# Weighing mutations in an antibody against a DGC domain protein

The target is a bacterial DGC domain containing protein.

Target sequence: MSTNKIGVIACSGEECLGGTISRLAVRKTMEELRPGTTTTLCLPLFIAGDGGEREFAEKYPTIAVDGCSKCCAKRAIEKYSNAVAGSVDIAQIIGLEAALGNPLSTRYLTAEHLELVNKTAAEICKIYDDIEAQQS

Starting antibody Fv, with VH and VL each numbered sequentially: VH: QVQLVQSGAEVKKPGASVKVSCKAFGYTFTDHRMHWVRQAPGQGLEWVGWISPLDGNTNYAQKFQGRVTMTRDTSISTAYMELSRLRSDDTAVYYCARQDQNLPILEIWGQGTMVTVSS VL: DIQMTQSPSSVSASVGDRVTIACRASESFVALFNWYQQRPGKAPQLLIYAASRLQSGVPSRFSGSGSGTDFTLTINSLQPEDFATYYCQQFYGKSYTFGGGTKLEIK

Modelled complex:
Amino acid sequence: MSTNKIGVIACSGEECLGGTISRLAVRKTMEELRPGTTTTLCLPLFIAGDGGEREFAEKYPTIAVDGCSKCCAKRAIEKYSNAVAGSVDIAQIIGLEAALGNPLSTRYLTAEHLELVNKTAAEICKIYDDIEAQQS
Amino acid sequence: QVQLVQSGAEVKKPGASVKVSCKAFGYTFTDHRMHWVRQAPGQGLEWVGWISPLDGNTNYAQKFQGRVTMTRDTSISTAYMELSRLRSDDTAVYYCARQDQNLPILEIWGQGTMVTVSS
Amino acid sequence: DIQMTQSPSSVSASVGDRVTIACRASESFVALFNWYQQRPGKAPQLLIYAASRLQSGVPSRFSGSGSGTDFTLTINSLQPEDFATYYCQQFYGKSYTFGGGTKLEIK
Repeated sequence: MSTNKIGVIACSGEECLGGTISRLAVRKTMEELRPGTTTTLCLPLFIAGDGGEREFAEKYPTIAVDGCSKCCAKRAIEKYSNAVAGSVDIAQIIGLEAALGNPLSTRYLTAEHLELVNKTAAEICKIYDDIEAQQS
Repeated sequence: QVQLVQSGAEVKKPGASVKVSCKAFGYTFTDHRMHWVRQAPGQGLEWVGWISPLDGNTNYAQKFQGRVTMTRDTSISTAYMELSRLRSDDTAVYYCARQDQNLPILEIWGQGTMVTVSS
Repeated sequence: DIQMTQSPSSVSASVGDRVTIACRASESFVALFNWYQQRPGKAPQLLIYAASRLQSGVPSRFSGSGSGTDFTLTINSLQPEDFATYYCQQFYGKSYTFGGGTKLEIK
């Protein structure tokens, strides 16, 4: 049983900077900062799926990482699965105007953009650590 | 200064309805779910439900499904809870409570609204 | 829904005492586990979240522990303001569930 994993779900948005930051920050969290103890889902499959994929947030305490204040990842998970155990809104970290700005190329990130990714990943890990401390 | 201010005490007869308001100050109203929690005299806390002010979505405790309606008016940063077909055991203090933006915790509570149901 | 069972339902203690309050969930869950304090005539206030994290402004004499289905709140060296009712709380599925409460009374 994978009873100790924490779900981390990025915004699927491709139209704004916040969407790109959310995906990169979740990747950094899962691959570098909290490896082996994080898991994620395919958000389009989750929305299209029936029962098994939609049980994700019932199985794992889940952190939704949204690129803007619309909080679509959080809302989708809670509509079809379970309450999130934590939520990150990138617009609260970098401001709404910046979050809705132009998307980034992932091939040529600037130091400034990497700093935003790192800041967002740090917020994810703070919430992760609160959830992990409880482990049920 | 973040605070929640609720409407005043209500006295109702059985079978009537009551609508309690909760006005939010000092924060972006649509960023936080609003919960309603009640407490009968001398009894413990009982969760009634929540509303998301952003999209109006609600989630009600099974016990209240069909009798409770939660709404909001984002133009005046106010949440509402209406309970219909009142019974004497609905006599309670009704609290609104704001959920934290990041964690599912109830950080900020209103002062409570006493609803008394008596014949 | 998950049932939260608090024990004891009340306890009498003196200023300076150490008190431990227990809460048991009917099944393991993935939501956060929290403690609230309610002083007489006041709204509840968040005390501890995620089983062991103190809310800002909460004195260090309060501590929480536990995992799985069994959680405890400990108050070291009781103060007069600590005489209140304590509720455990969790959120799982589509509901928030409070324990029945533990009333801490002056002896």

All structures and changes in binding described here are computed predictions, not measurements.

## 1. VH N102W

Problem: VH N102 hydrogen-bonds to the backbone of target S87 through both its own backbone and its side chain, and rests against target I127. Estimate whether N102W improves, impairs or maintains binding.

Solution: It likely impairs binding severely, so the starting design remains the current lead. The mutant cannot be placed reliably on the target. Tryptophan probably crowds the target strand and cannot reproduce the small amide's hydrogen bond.

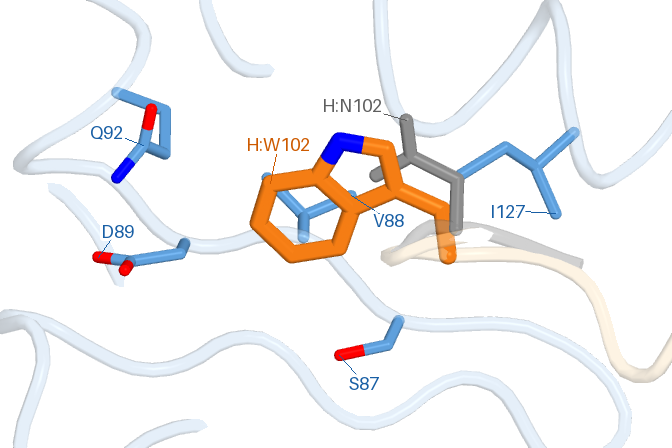
VH N102W laid onto the earlier pose, with the old side chain gray, the new one orange, and target residues including S87 and I127 blue. The close-ups each come from a single predicted structure, whose polar contacts are dashed; the description keeps to bonds found in a majority of the models.

## 2. VH N102F + VL V30I + VL A51H

Problem: VH N102 bonds to target S87, VL V30 touches target K59, Y60 and P61, and VL A51 meets target Q134. Does N102F + V30I + A51H make this antibody a weaker binder?

Solution: Yes, it is predicted to be far weaker and is dropped. No dependable binding geometry emerges. Phenylalanine may share tryptophan's difficulty beside the strand, though the VL mutations could also contribute.

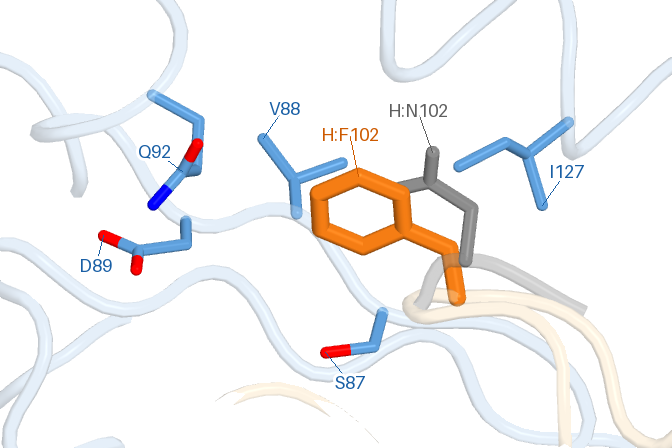
VH N102F laid onto the earlier pose near target S87, D89 and I127.

## 3. VH D55Q

Problem: VH D55, in CDR-H2, only grazes target R75. Is D55Q worth making?

Solution: Probably not; binding is predicted to fall sharply, and the current lead stays. The mutant's placement is uncertain. Losing a negative charge near arginine may matter, but so faint a contact does not explain so large a drop.

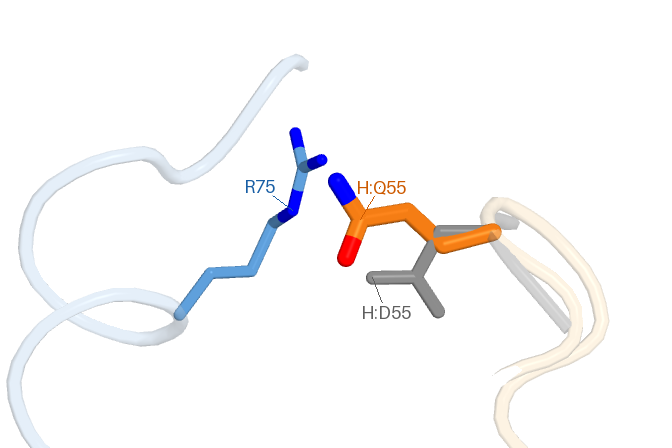
VH D55Q laid onto the earlier pose beside target R75.

## 4. VH N102T + VL F33L

Problem: VH N102 pairs with target S87, while the backbone of VL F33 hydrogen-bonds to target Q134. With N102T + F33L, would you call the result a stronger or weaker binder?

Solution: Much weaker, by prediction, so neither mutation is kept. No trustworthy complex is available to inspect. Threonine may not reach as asparagine does, and leucine may support CDR-L1 less well than the ring.

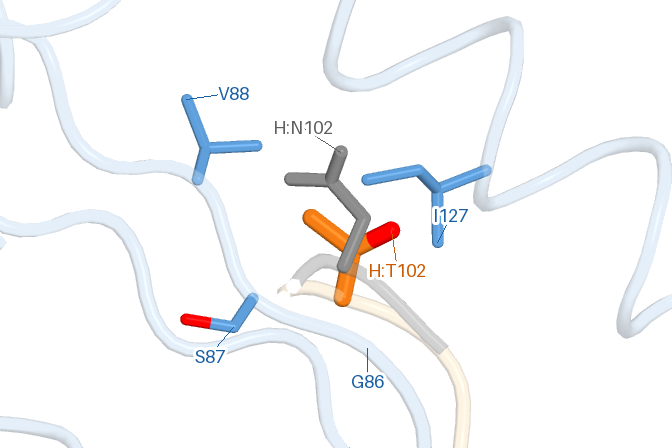
VH N102T laid onto the earlier pose near target S87, V88 and I127.

## 5. VH H32Y + VH I105V + VL V30E

Problem: VH H32 and I105 make no lasting target contact, whereas VL V30 lies against target K59, Y60 and P61. Estimate whether H32Y + I105V + V30E improves, impairs or maintains binding.

Solution: It likely impairs binding greatly and is set aside. Its position on the target is unresolved. Glutamate may be costly to bury against tyrosine and proline, or the VH mutations may disturb their loops.

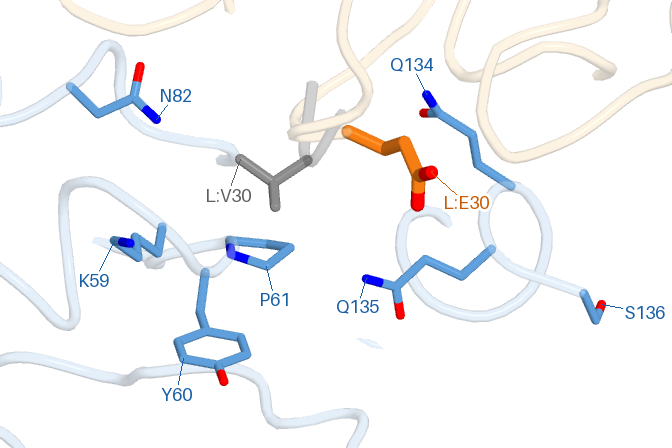
VL V30E with target K59, Y60 and P61.

## 6. VL L32W

Problem: VL L32 leans on I131 in a target helix. Does L32W make the antibody a weaker binder?

Solution: No, a stronger one is predicted, and it becomes the current lead. Tryptophan spans target I127, D130 and I131, and this broader cover of the helix probably explains the gain.

The antibody also shifts. VH D55 settles against target R75, VL S67 reaches target Q134, and VH N102 takes over from VH D31 in hydrogen-bonding to target Q92. VH N102 leaves target I127, and VL V30 leaves target Y60.

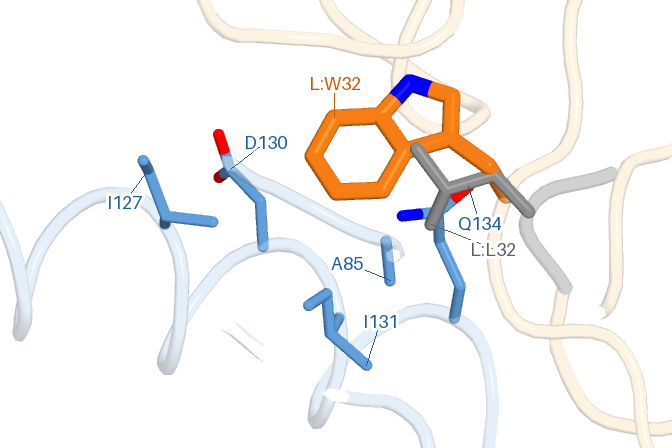
VL L32W with target I127, D130 and I131.

## 7. VH R33N + VH Q101Y + VL A31Y

Problem: VH R33 forms a salt bridge with target E78 and lies near target K74. VH Q101 touches and hydrogen-bonds to target Q92, and VL A31 meets target P61. Is R33N + Q101Y + A31Y worth it?

Solution: Probably, yes. A gain in binding is predicted, and all three mutations carry forward. VH Y101 lies against target D89 and Q92, hydrogen-bonding to the former. VL Y31 covers target Y60 and P61 and bonds to the backbone of target K59. VH N33 only brushes target E78, which VH W50 now contacts. Added aromatic packing and less repulsion from target K74 may both help, but their shares cannot be separated.

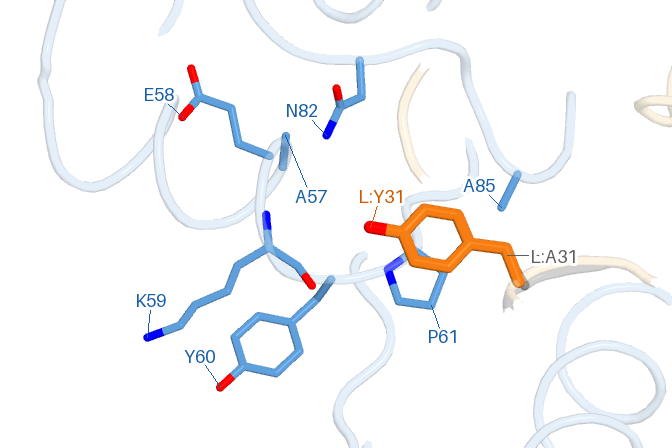
VL A31Y with target K59, Y60 and P61.

## 8. VH Y101S + VL A51N + VL K94L

Problem: VH Y101 engages target D89 and Q92, and VL A51 skims target Q134. VL K94 touches target N82 and hydrogen-bonds to the backbone of target S81. Would Y101S + A51N + K94L give a stronger or weaker binder?

Solution: A far weaker one is expected, and the current lead stands. No reliable arrangement is found. Plausibly, serine is too short to replace the ring, while leucine lacks lysine's hydrogen-bonding amine.

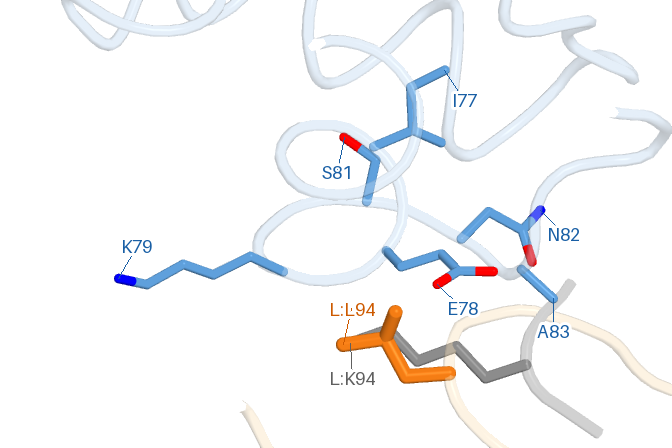
VL K94L with target S81, N82 and A83.

## 9. VH N102T + VL A51M

Problem: VH N102 holds target S87 through backbone and side chain, and VL A51 hardly reaches target Q134. Estimate whether N102T + A51M improves, impairs or maintains binding.

Solution: It likely impairs binding and is not kept. VH T102 retains the backbone pairing and touches target I127, but the side-chain bond is gone. VL M51 meets target Q134, while VL S67 loses its hold on target Q134 and S136. The missing bond fits every replacement tried at VH 102, although methionine displacing VL S67 could also matter.

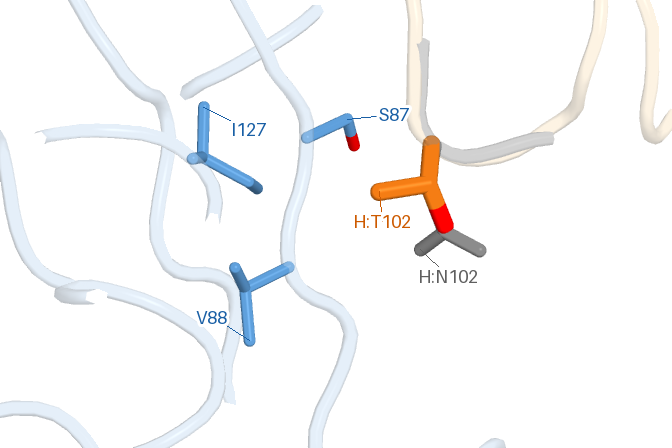
VH N102T with target S87, V88 and I127.

## 10. VL Y31F + VL R53L

Problem: VL Y31 rests on target Y60 and P61 and bonds to the backbone of target K59. VL R53 forms a salt bridge with target D130. Does Y31F + R53L weaken the binder?

Solution: No, predicted binding is about the same, and the current lead is retained. VL F31 contacts target K59, Y60 and P61 without the hydrogen bond, and VL L53 scarcely reaches target D130. VL F91 also leaves target V84, and VL K94 loses its bond to target S81. The hydroxyl and salt bridge seem dispensable here, unless opposing effects cancel.

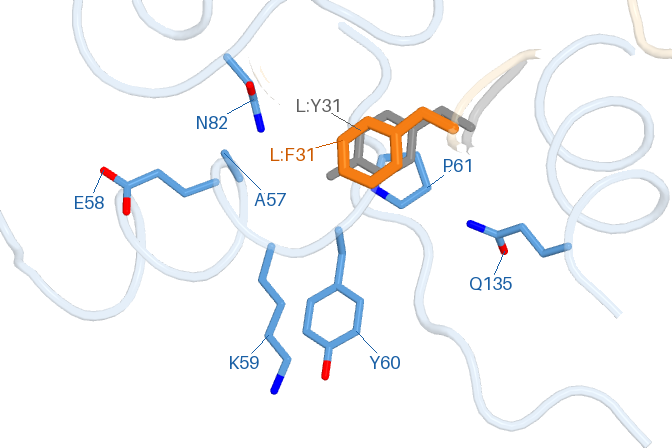
VL Y31F with target K59, Y60 and P61.

## 11. VH P104L + VL Y31W

Problem: VH P104 touches target A85, and VL Y31 sits along target K59, Y60 and P61. Is P104L + Y31W worth making?

Solution: Probably, yes. Binding is predicted to rise, and this mutant becomes the current lead. VH L104 extends over target A83, V84 and A85. VL W31 gives up the bond to target K59 but contacts target E58, Y60, P61, N82 and A85. VL K94 gains a salt bridge to target E58, while VL F91 leaves target V84. Both larger side chains appear to fill space over the target's loops, so neither earns sole credit.

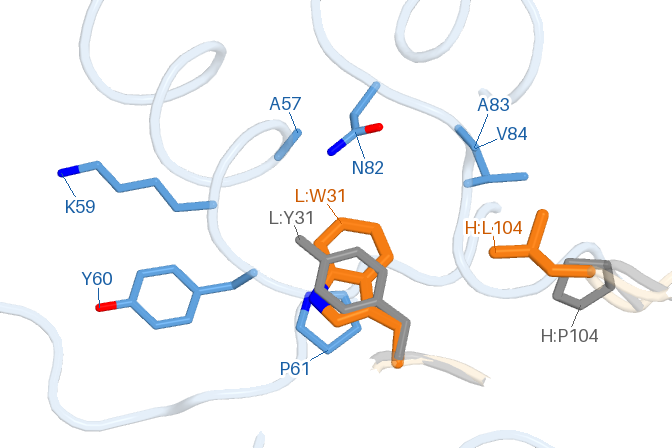
VL Y31W and VH P104L with target Y60, P61, N82, A83 and V84.

## 12. VH L103T + VH L104V

Problem: VH L103 rests against target I127, and VH L104 covers target A83 through A85. After L103T + L104V, would you call the binder stronger or weaker?

Solution: Weaker, as modelled, so both leucines stay. VH T103 merely grazes target A85, and VH V104 contacts only that residue. VL W31 loses target E58, N82 and A85, although VH D31 regains its bond to target Q92. The shorter, beta-branched side chains probably leave this nonpolar surface underfilled.

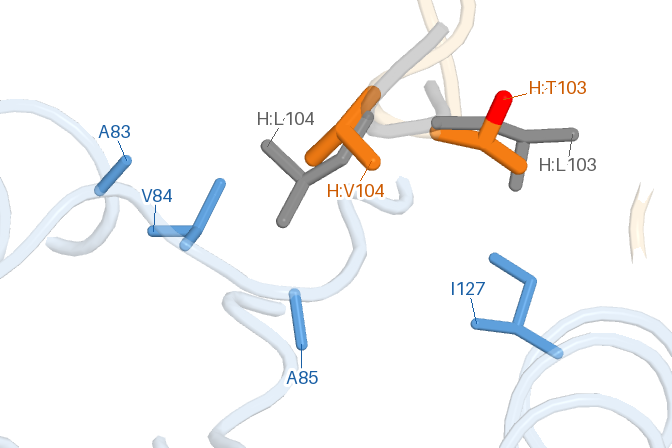
VH L103T and L104V with target A83, V84, A85 and I127.

## 13. VH N33Y + VL W31L + VL R53Y

Problem: VH N33 now hydrogen-bonds to target E78, VL W31 spans the target loops around P61 and N82, and VL R53 pairs with target D130. Estimate whether N33Y + W31L + R53Y improves, impairs or maintains binding.

Solution: It likely impairs binding severely and is discarded. The complex is too uncertain to assign contacts. Loss of the broad indole or crowding near target E78 could contribute. The salt bridge alone seems a less likely cause, since mutant 10 tolerates its removal.

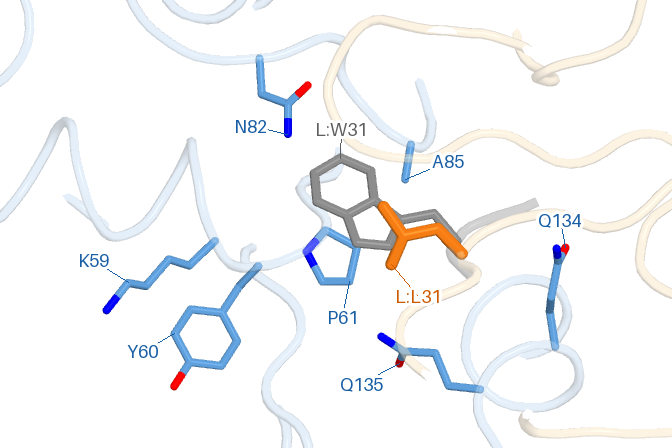
VL W31L with target Y60, P61, N82 and A85.

## 14. VH Y101H + VL W31M + VL W32Y

Problem: VH Y101 contacts target D89 and Q92, and VL W31 covers target E58, Y60, P61, N82 and A85. VL W32 touches target I131 and hydrogen-bonds to the backbone of target A85. Does Y101H + W31M + W32Y make a weaker binder?

Solution: Yes, weaker binding is predicted, and the current lead stays. VH H101 keeps tyrosine's contacts and adds a backbone hydrogen bond to target K74, while VH N102 bonds to target Q92. However, VL M31 retains only target P61, and VL Y32 just brushes target A85 and Q134. VH N57 loses its bond to target E78, and VH L104 leaves target A83. Losing the tryptophans seems the likeliest cause, though no mutation is isolated.

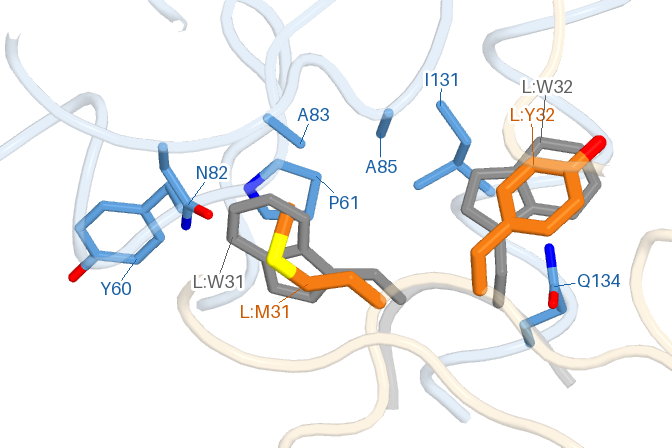
VL W31M and W32Y with target P61, A85, I131 and Q134.

## What this target wants from a binder

The best design is mutant 11, predicted to bind far better than the start. It carries VH R33N + Q101Y + P104L and VL A31W + L32W.

Final sequence: VH: QVQLVQSGAEVKKPGASVKVSCKAFGYTFTDHNMHWVRQAPGQGLEWVGWISPLDGNTNYAQKFQGRVTMTRDTSISTAYMELSRLRSDDTAVYYCARQDYNLLILEIWGQGTMVTVSS VL: DIQMTQSPSSVSASVGDRVTIACRASESFVWWFNWYQQRPGKAPQLLIYAASRLQSGVPSRFSGSGSGTDFTLTINSLQPEDFATYYCQQFYGKSYTFGGGTKLEIK

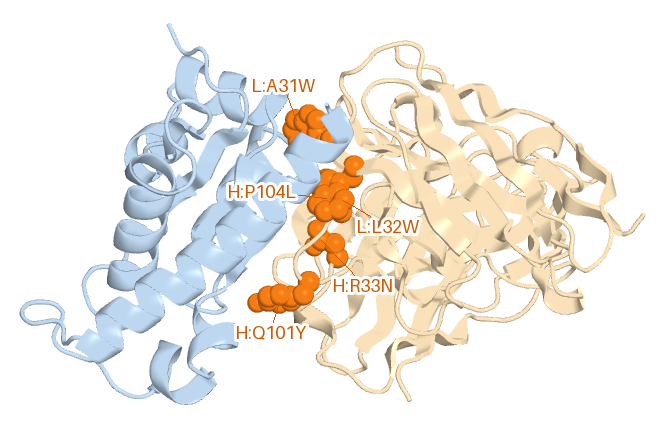
The final complex, with the target pale blue, the antibody pale orange, and side chains that differ from the start as orange spheres.

The predictions favor large aromatics in CDR-L1: VL W32 against the target helix at I131, and VL W31 across the target loops around P61 and N82. Only VL W32 shows its benefit as a lone mutation. In CDR-H3, they favor VH N102 bonded to the target strand at S87, with VH Y101 over target D89 and Q92. Leucines at VH 103 and 104 cover target I127 and A83 through A85.

Among polar contacts, the predictions favor acidic VH D55 beside target R75. With less direct support, they also favor compact VH N33 at target E78 and basic VL K94 near target E58 and S81.

They disfavor replacing VH N102, especially with a bulky ring, and swapping VH D55 for neutral glutamine. Combinations that shorten the CDR-H3 leucines or shrink the CDR-L1 tryptophans are also predicted to weaken binding.